The starting design is an antibody Fv modelled against a KTSC domain-containing protein from a Lentisphaerota bacterium. It sits across a helical stretch of the target and the loops beside it.

Target sequence: MHPVESSLIAKAGYDAETQTLAIQLVNSSDVYNYQGVPQDIYDGFLAAESKGSYYVSTIKAKYPALKSE

Starting design: VH: QVQLVQSGAEVKKPGASVKVSCKASGYTFTNAQISWVRQAPGQGIEWMGWIFLDDGITNYAQKVQGRVTMTTDRSTSTAYMDLRSLRSDDTAVYYCARYSYYYDDDSETLIVKQVWGQGTTVTVSS VL: DVVMTQSPLSLPVTLGQPASISCRSSQSLLEPGLGNDLNWFQQRPGQSPRRLIYKGSNRDSGVPDRFSGSGSGTDFTLKISRVEAEDVGFYYCMQDYQTPYTFGGGTKVEIK

A model of the two together, with the target as the first chain:
Amino acid sequence: MHPVESSLIAKAGYDAETQTLAIQLVNSSDVYNYQGVPQDIYDGFLAAESKGSYYVSTIKAKYPALKSE
Amino acid sequence: QVQLVQSGAEVKKPGASVKVSCKASGYTFTNAQISWVRQAPGQGIEWMGWIFLDDGITNYAQKVQGRVTMTTDRSTSTAYMDLRSLRSDDTAVYYCARYSYYYDDDSETLIVKQVWGQGTTVTVSS
Amino acid sequence: DVVMTQSPLSLPVTLGQPASISCRSSQSLLEPGLGNDLNWFQQRPGQSPRRLIYKGSNRDSGVPDRFSGSGSGTDFTLKISRVEAEDVGFYYCMQDYQTPYTFGGGTKVEIK
Repeated sequence: MHPVESSLIAKAGYDAETQTLAIQLVNSSDVYNYQGVPQDIYDGFLAAESKGSYYVSTIKAKYPALKSE
Repeated sequence: QVQLVQSGAEVKKPGASVKVSCKASGYTFTNAQISWVRQAPGQGIEWMGWIFLDDGITNYAQKVQGRVTMTTDRSTSTAYMDLRSLRSDDTAVYYCARYSYYYDDDSETLIVKQVWGQGTTVTVSS
Repeated sequence: DVVMTQSPLSLPVTLGQPASISCRSSQSLLEPGLGNDLNWFQQRPGQSPRRLIYKGSNRDSGVPDRFSGSGSGTDFTLKISRVEAEDVGFYYCMQDYQTPYTFGGGTKVEIK
């Protein structure tokens, strides 16, 4: 997991082998592990002008998540 | 402004299929969800599922899983809901609704835009 | 599934008076950092549903300011500060916290 520049998202990490995108929100210890996320979705997230807006519209709304700490 | 226009009323017999269309105007098919709901006469509203317009990812309610297929056609900006093996209790008004999600970094606010179609009456009778 | 319970089922109101509709969810709808995933819909006779409130308290575009939403977690309220004749119809709460998205049973608002 690495820090990202966002008012909503503190850290993100991606495992291409498992297609798992981990998201940690600002002011939360929870980590959301989104399942089945294709590489091109993660690449789009990294390139997005607003990572928060990309997250809510393209990741959170589509892919199931498993929560961990 | 986005408008959603649905196909006309249908009368079907039990065991048949129905395909309802939902055509968007004023916007392209990007980063938007089309949800389908239905409302039986004199009853509340039941969610059937959604499809994302850009890549066709779907999520269906368990009650209709196996009988419903939702698709899109980008060239005509149209979403479709195909319900098979119709029963009399599928008689309802079917609505499509478009959702668009946006997070405003300055106000730190989630904004959810929504537009509804006019509804399509499907009557299933023997 | 998240169960949404509305009360009352029928709400006769006097023009110009306030009205209040309650909605309770079987689990919390609060997403830390993103708010409550609770929506309020109006359905006038013969019309499609229209969203009034999203994320618990945000008025949708074009919705009169006499409509307000409040509450958090599992308990939510829709208020109409002064009921007008055009407010007759059904009102539904709906959660979009998790699939399947679910609606309350509805509240019929009538002028008495």

All structures and binding effects described here come from evaluating computer-generated interfaces, and none has been measured. Binder residues are labelled HC (heavy chain) or LC (light chain) and numbered sequentially along each chain; unlabelled residues belong to the target.

In CDR-H2, HC F52 rests on A61 and K62, HC D54 and HC D55 form salt bridges with K62, and HC I57 meets Y63. CDR-H3 covers the surface from S7 and L8 to V56 and A61. In CDR-L1, LC E31 and LC L34 converge on K60.

## Variant 1

HC D54→N removes the charge from an aspartate that pairs with K62. The change is predicted to be tolerated, and the starting design remains the running best. Asparagine hydrogen-bonds to the same lysine, which may compensate for the lost salt bridge.

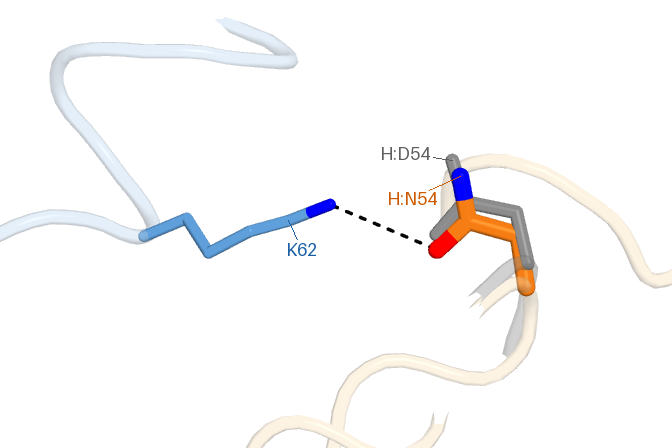
HC D54→N beside K62, with the old side chain gray, the new one orange and the target residue blue. Dashes in these pictures mark polar contacts in a single prediction; some don't hold up in repeat predictions, and the text doesn't count them.

## Variant 2

HC W50→E replaces a tryptophan that only grazes A61 and K62. Predicted affinity falls, and the change is dropped. No reliable pose emerges, but the large ring may support the neighboring binding loops in a way glutamate cannot.

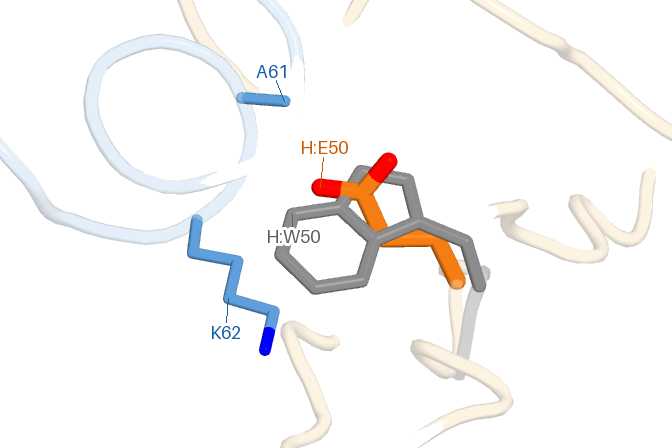
HC W50→E near A61 and K62.

## Variant 3

HC D54→E/LC E31→R/LC L34→Y alters the salt bridges to K62 and K60, respectively, and a leucine lying against L8 and K60. The combination is computed to be strongly unfavorable and is set aside. Its pose is uncertain. Arginine could repel K60 and tyrosine could crowd the site, though no single change can be blamed.

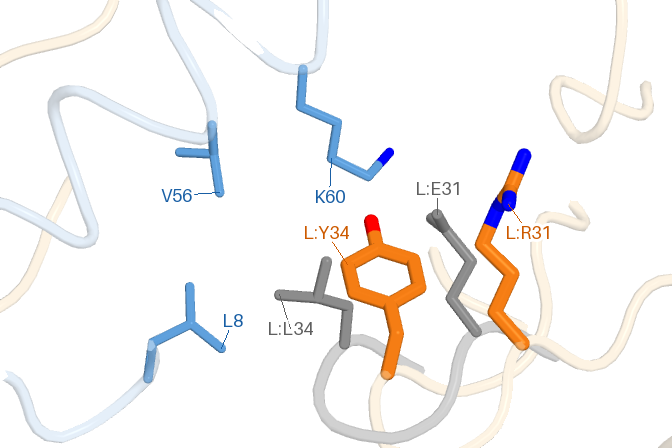
LC L34→Y/LC E31→R laid onto the earlier design's pose, with L8, V56 and K60.

## Variant 4

HC Y103→W enlarges an aromatic residue that contacts L8, G52, S53 and V56 and makes a backbone hydrogen bond to S53. It is expected to enhance affinity, and this variant becomes the running best. Tryptophan adds a hydrogen bond to S7 and keeps the earlier contacts except V56, while HC Y101 loses S57. The indole probably suits this patch by offering both a broad face and a hydrogen-bond donor.

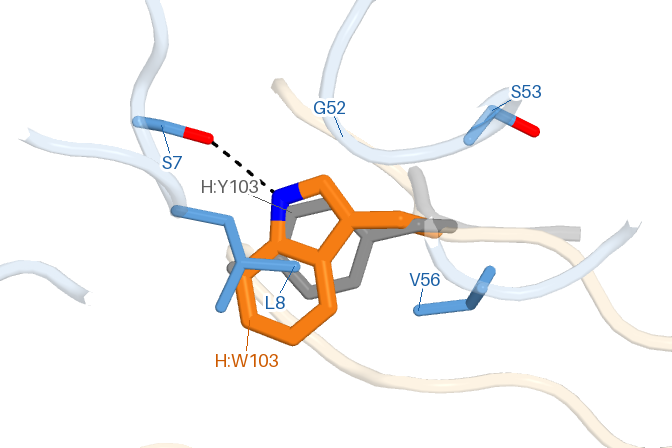
HC Y103→W among S7, L8, G52, S53 and V56.

## Variant 5

HC W50→Y/HC F52→D/LC L34→I replaces both aromatics near A61 and K62, along with the leucine now touching L8, L25 and K60. Predicted affinity falls sharply, so the running best stands. The variant cannot be placed with confidence. Putting a carboxylate against nonpolar A61 is one plausible cost among the three changes.

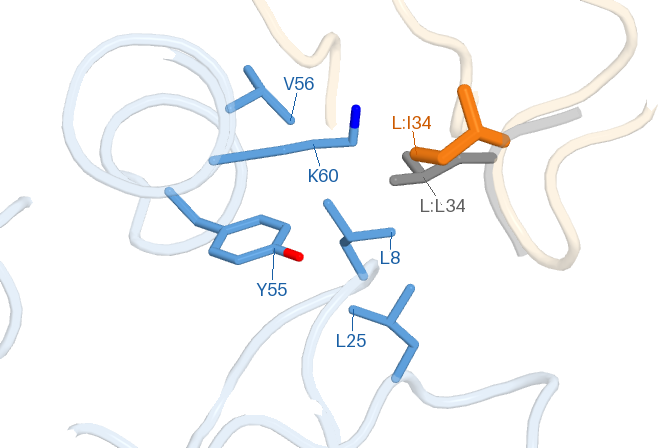
LC L34→I with L8, L25, Y55, V56 and K60.

## Variant 6

HC Q33→F/HC F52→W/HC Y101→L changes a glutamine without lasting target contact, the ring on A61 and K62, and a tyrosine on V56 and A61. The set is predicted to be damaging and is not kept. The phenylalanine finds no steady partner, the tryptophan adds S57, and the leucine retains only V56. Hydrogen bonds from HC N31 to T58 and HC D105 to S50 disappear, as does the contact of LC L34 with L25, suggesting a wider disturbance of the fit.

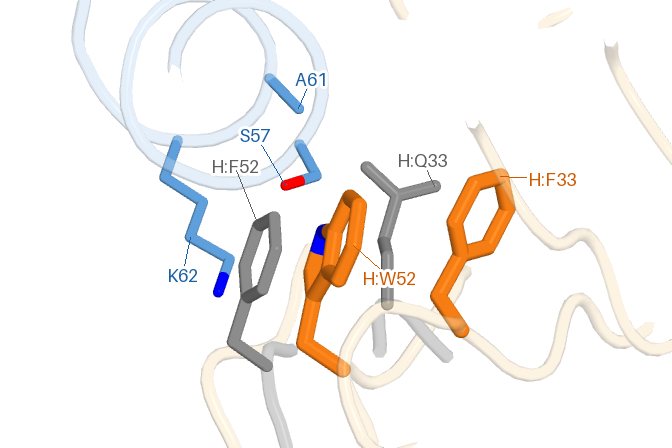
HC F52→W/HC Q33→F with S57, A61 and K62.

## Variant 7

HC N31→L/HC F52→G/HC L110→T/LC E31→D affects, in order, a hydrogen bond to T58, packing against A61 and K62, packing against V56, and the salt bridge to K60. Together these are expected to reduce affinity greatly, and none is retained. Without a dependable pose the cause is uncertain, though glycine and threonine both offer less nonpolar surface than their predecessors.

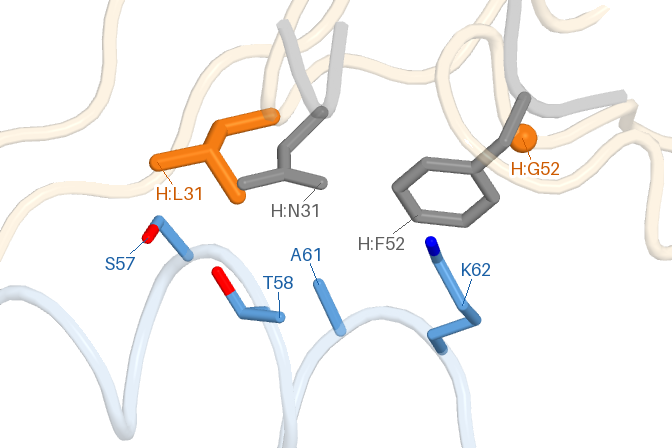
HC N31→L/HC F52→G laid onto the earlier design's pose, with S57, T58, A61 and K62.

## Variant 8

HC F52→Q changes only the ring covering A61 and K62. It is computed to be unfavorable, and phenylalanine stays. Glutamine still touches K62 and hydrogen-bonds to the A61 backbone, but this apparently does not repay the lost aromatic packing.

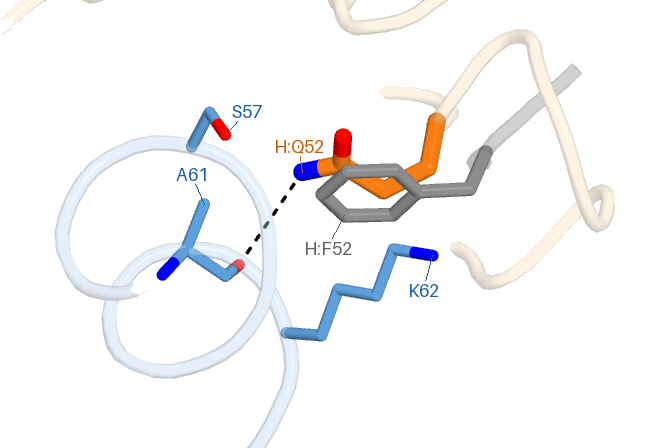
HC F52→Q beside S57, A61 and K62.

## Variant 9

HC I57→K/HC L110→Y/LC G33→P replaces an isoleucine now just brushing K62 and Y63, a leucine on V56, and a glycine skimming L8. Predicted affinity rises, and all three changes are carried forward. Lysine lies against K62 and Y63, tyrosine keeps V56, and proline meets L8 and L25. LC D37 also gains a salt bridge to K60, and HC W103 shifts its packing from S53 to V56. Fuller coverage may explain the gain, but the individual contributions cannot be separated.

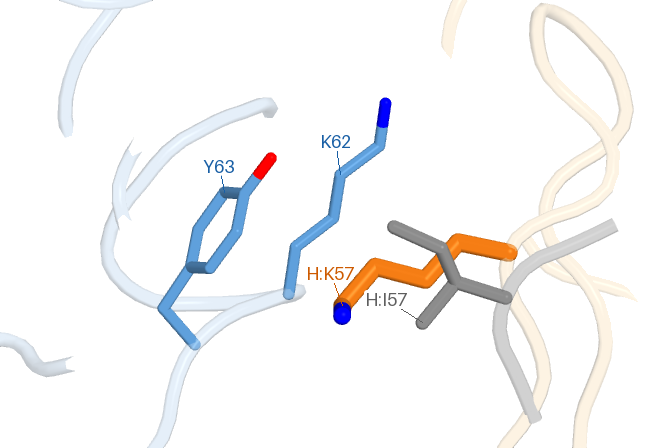
HC I57→K with K62 and Y63.

## Variant 10

HC Y101→V shrinks the side chain spanning V56 and A61. Predicted affinity is about unchanged, and the running best keeps tyrosine. Valine contacts V56 and S57 while HC W103 regains its packing against S53, possibly offsetting the loss of A61.

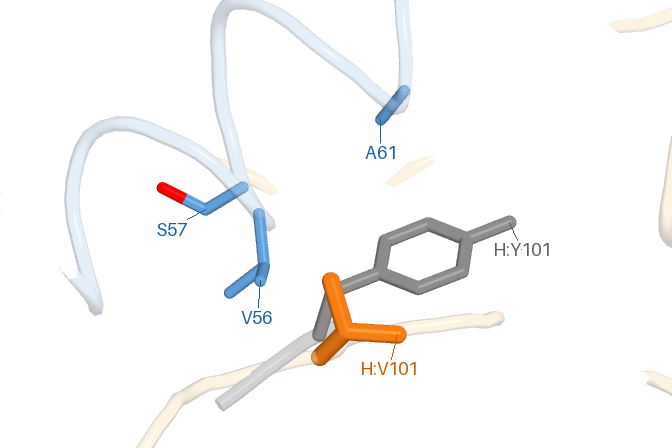
HC Y101→V with V56, S57 and A61.

## Variant 11

LC E31→M exchanges the glutamate paired with K60 for a flexible, nonpolar residue. The change is predicted to be advantageous and joins the running best. Methionine settles against L25, Y32 and K60. This patch seems to reward hydrophobic contact, perhaps because LC D37 already supplies a countercharge for the lysine.

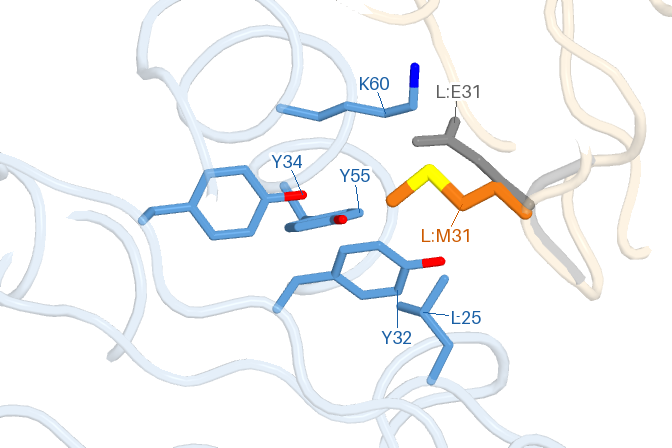
LC E31→M among L25, Y32, Y34, Y55 and K60.

## Variant 12

HC D55→T replaces one of the aspartates bridging to K62. It is expected to reduce affinity and is discarded. Threonine hardly reaches the lysine, so the likely cost is a salt bridge lost without a substitute interaction.

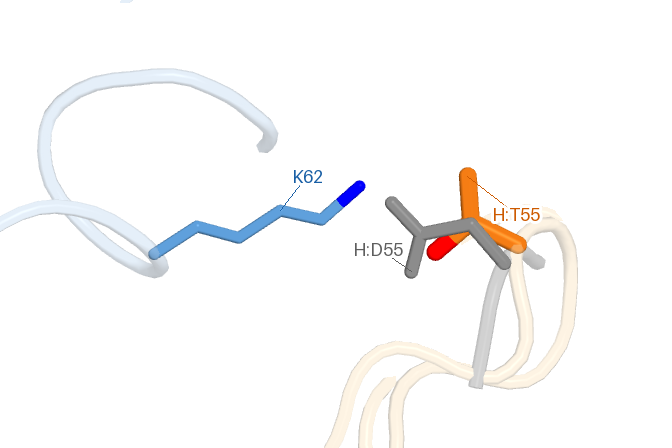
HC D55→T beside K62.

## Variant 13

HC V112→S alters a residue with no persistent target contact. It is computed to be neutral and is not adopted here. Serine likewise has no steady partner. Elsewhere, LC K55 approaches the like-charged K60, HC W103 loses packing against S7, and LC M31 loses L25, with little apparent consequence.

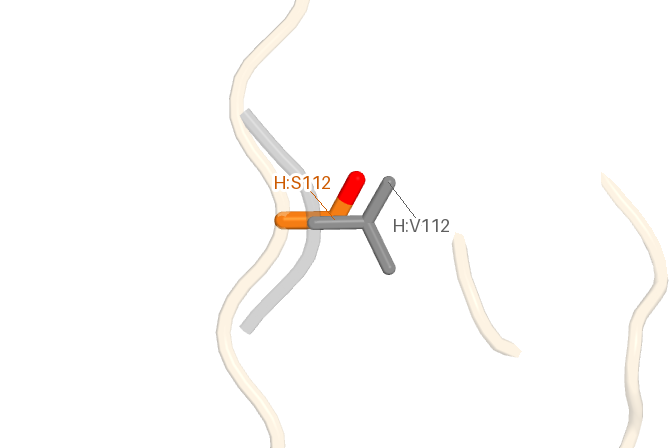
HC V112→S, with no target residue close enough to draw.

## Variant 14

HC Y102→S/HC V112→S/HC Q114→E/LC T99→P changes a tyrosine that grazes S53 and V56 and three residues lacking steady target contact. The set is computed to be favorable and becomes the running best. None of the four gains contacts. HC W103 recovers its backbone hydrogen bond and packing with S53 but loses packing against S7 and V56, and LC K55 nears K60. These shifts do not clearly explain the result, which may reflect loop conformation.

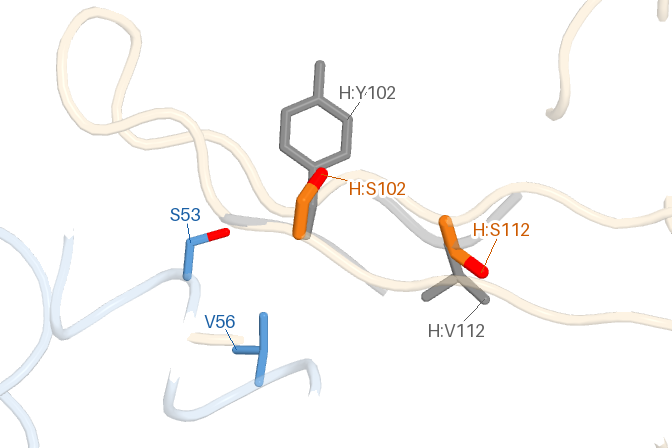
HC Y102→S/HC V112→S with S53 and V56.

## Variant 15

HC F52→L/HC Y110→I/LC K55→G replaces the ring on A61 and K62, the ring on V56, and the lysine near K60. Predicted affinity falls steeply, leaving the running best in place. Leucine holds only K62, isoleucine and glycine make no steady contact, and HC Y101 loses A61. The lost packing probably outweighs any relief of charge repulsion.

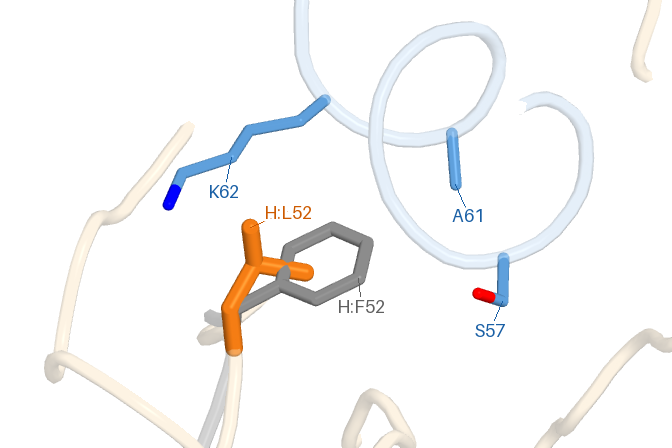
HC F52→L with S57, A61 and K62.

## Variant 16

HC Y101→L, this time alone, replaces the tyrosine on V56 and A61. It is predicted to be severely damaging and is rejected. Leucine keeps both contacts, but HC W103 loses its backbone hydrogen bond to S53, HC K57 loses Y63, and LC L34 loses V56. In return, HC W103 packs against S7 and V56, and LC D96 gains a backbone hydrogen bond to K60. Since valine is tolerated in an earlier background, loss of the ring is an insufficient explanation; leucine's shape or the altered loop around it may matter.

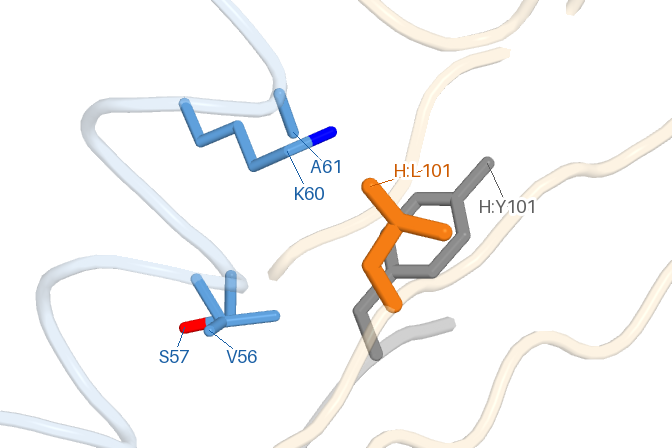
HC Y101→L with V56, S57, K60 and A61.

## The final design and the target's preferences

Variant 14 is the best overall, with predicted affinity far above that of the starting design. It carries HC I57→K/Y102→S/Y103→W/L110→Y/V112→S/Q114→E and LC E31→M/G33→P/T99→P.

Final design: VH: QVQLVQSGAEVKKPGASVKVSCKASGYTFTNAQISWVRQAPGQGIEWMGWIFLDDGKTNYAQKVQGRVTMTTDRSTSTAYMDLRSLRSDDTAVYYCARYSYSWDDDSETYISKEVWGQGTTVTVSS VL: DVVMTQSPLSLPVTLGQPASISCRSSQSLLMPPLGNDLNWFQQRPGQSPRRLIYKGSNRDSGVPDRFSGSGSGTDFTLKISRVEAEDVGFYYCMQDYQPPYTFGGGTKVEIK

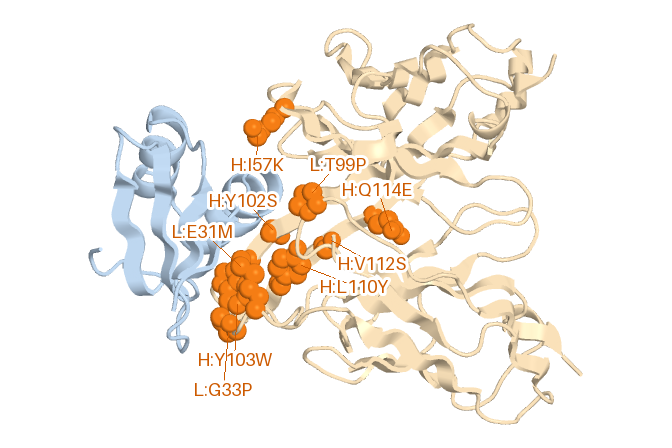
The final complex, with the target pale blue, the binder pale orange and side chains that differ from the start as orange spheres.

The predictions favor a binder that surrounds K62 with aromatic and acidic side chains: rings at HC 50 and HC 52, aspartate at HC 55, and aspartate or asparagine at HC 54. They favor tryptophan at HC 103 for the patch around S7, L8 and S53, and methionine over glutamate at LC 31, where L25 and Y32 offer nonpolar surface. HC D105 supplies hydrogen bonds, LC L34 adds packing, and LC D37 pairs with K60. HC K57, HC Y110 and LC P33 are supported only as a group, as are the four changes of variant 14.

The predictions argue against glutamate at HC 50, threonine at HC 55 and leucine at HC 101. Every variant that replaces HC F52 also fares worse, although only glutamine is examined alone. A charged target residue need not call for charged partners on every side: here, giving up a salt bridge is predicted to be costly when nothing replaces it, tolerated when a hydrogen bond remains, and advantageous when broader hydrophobic contact takes its place.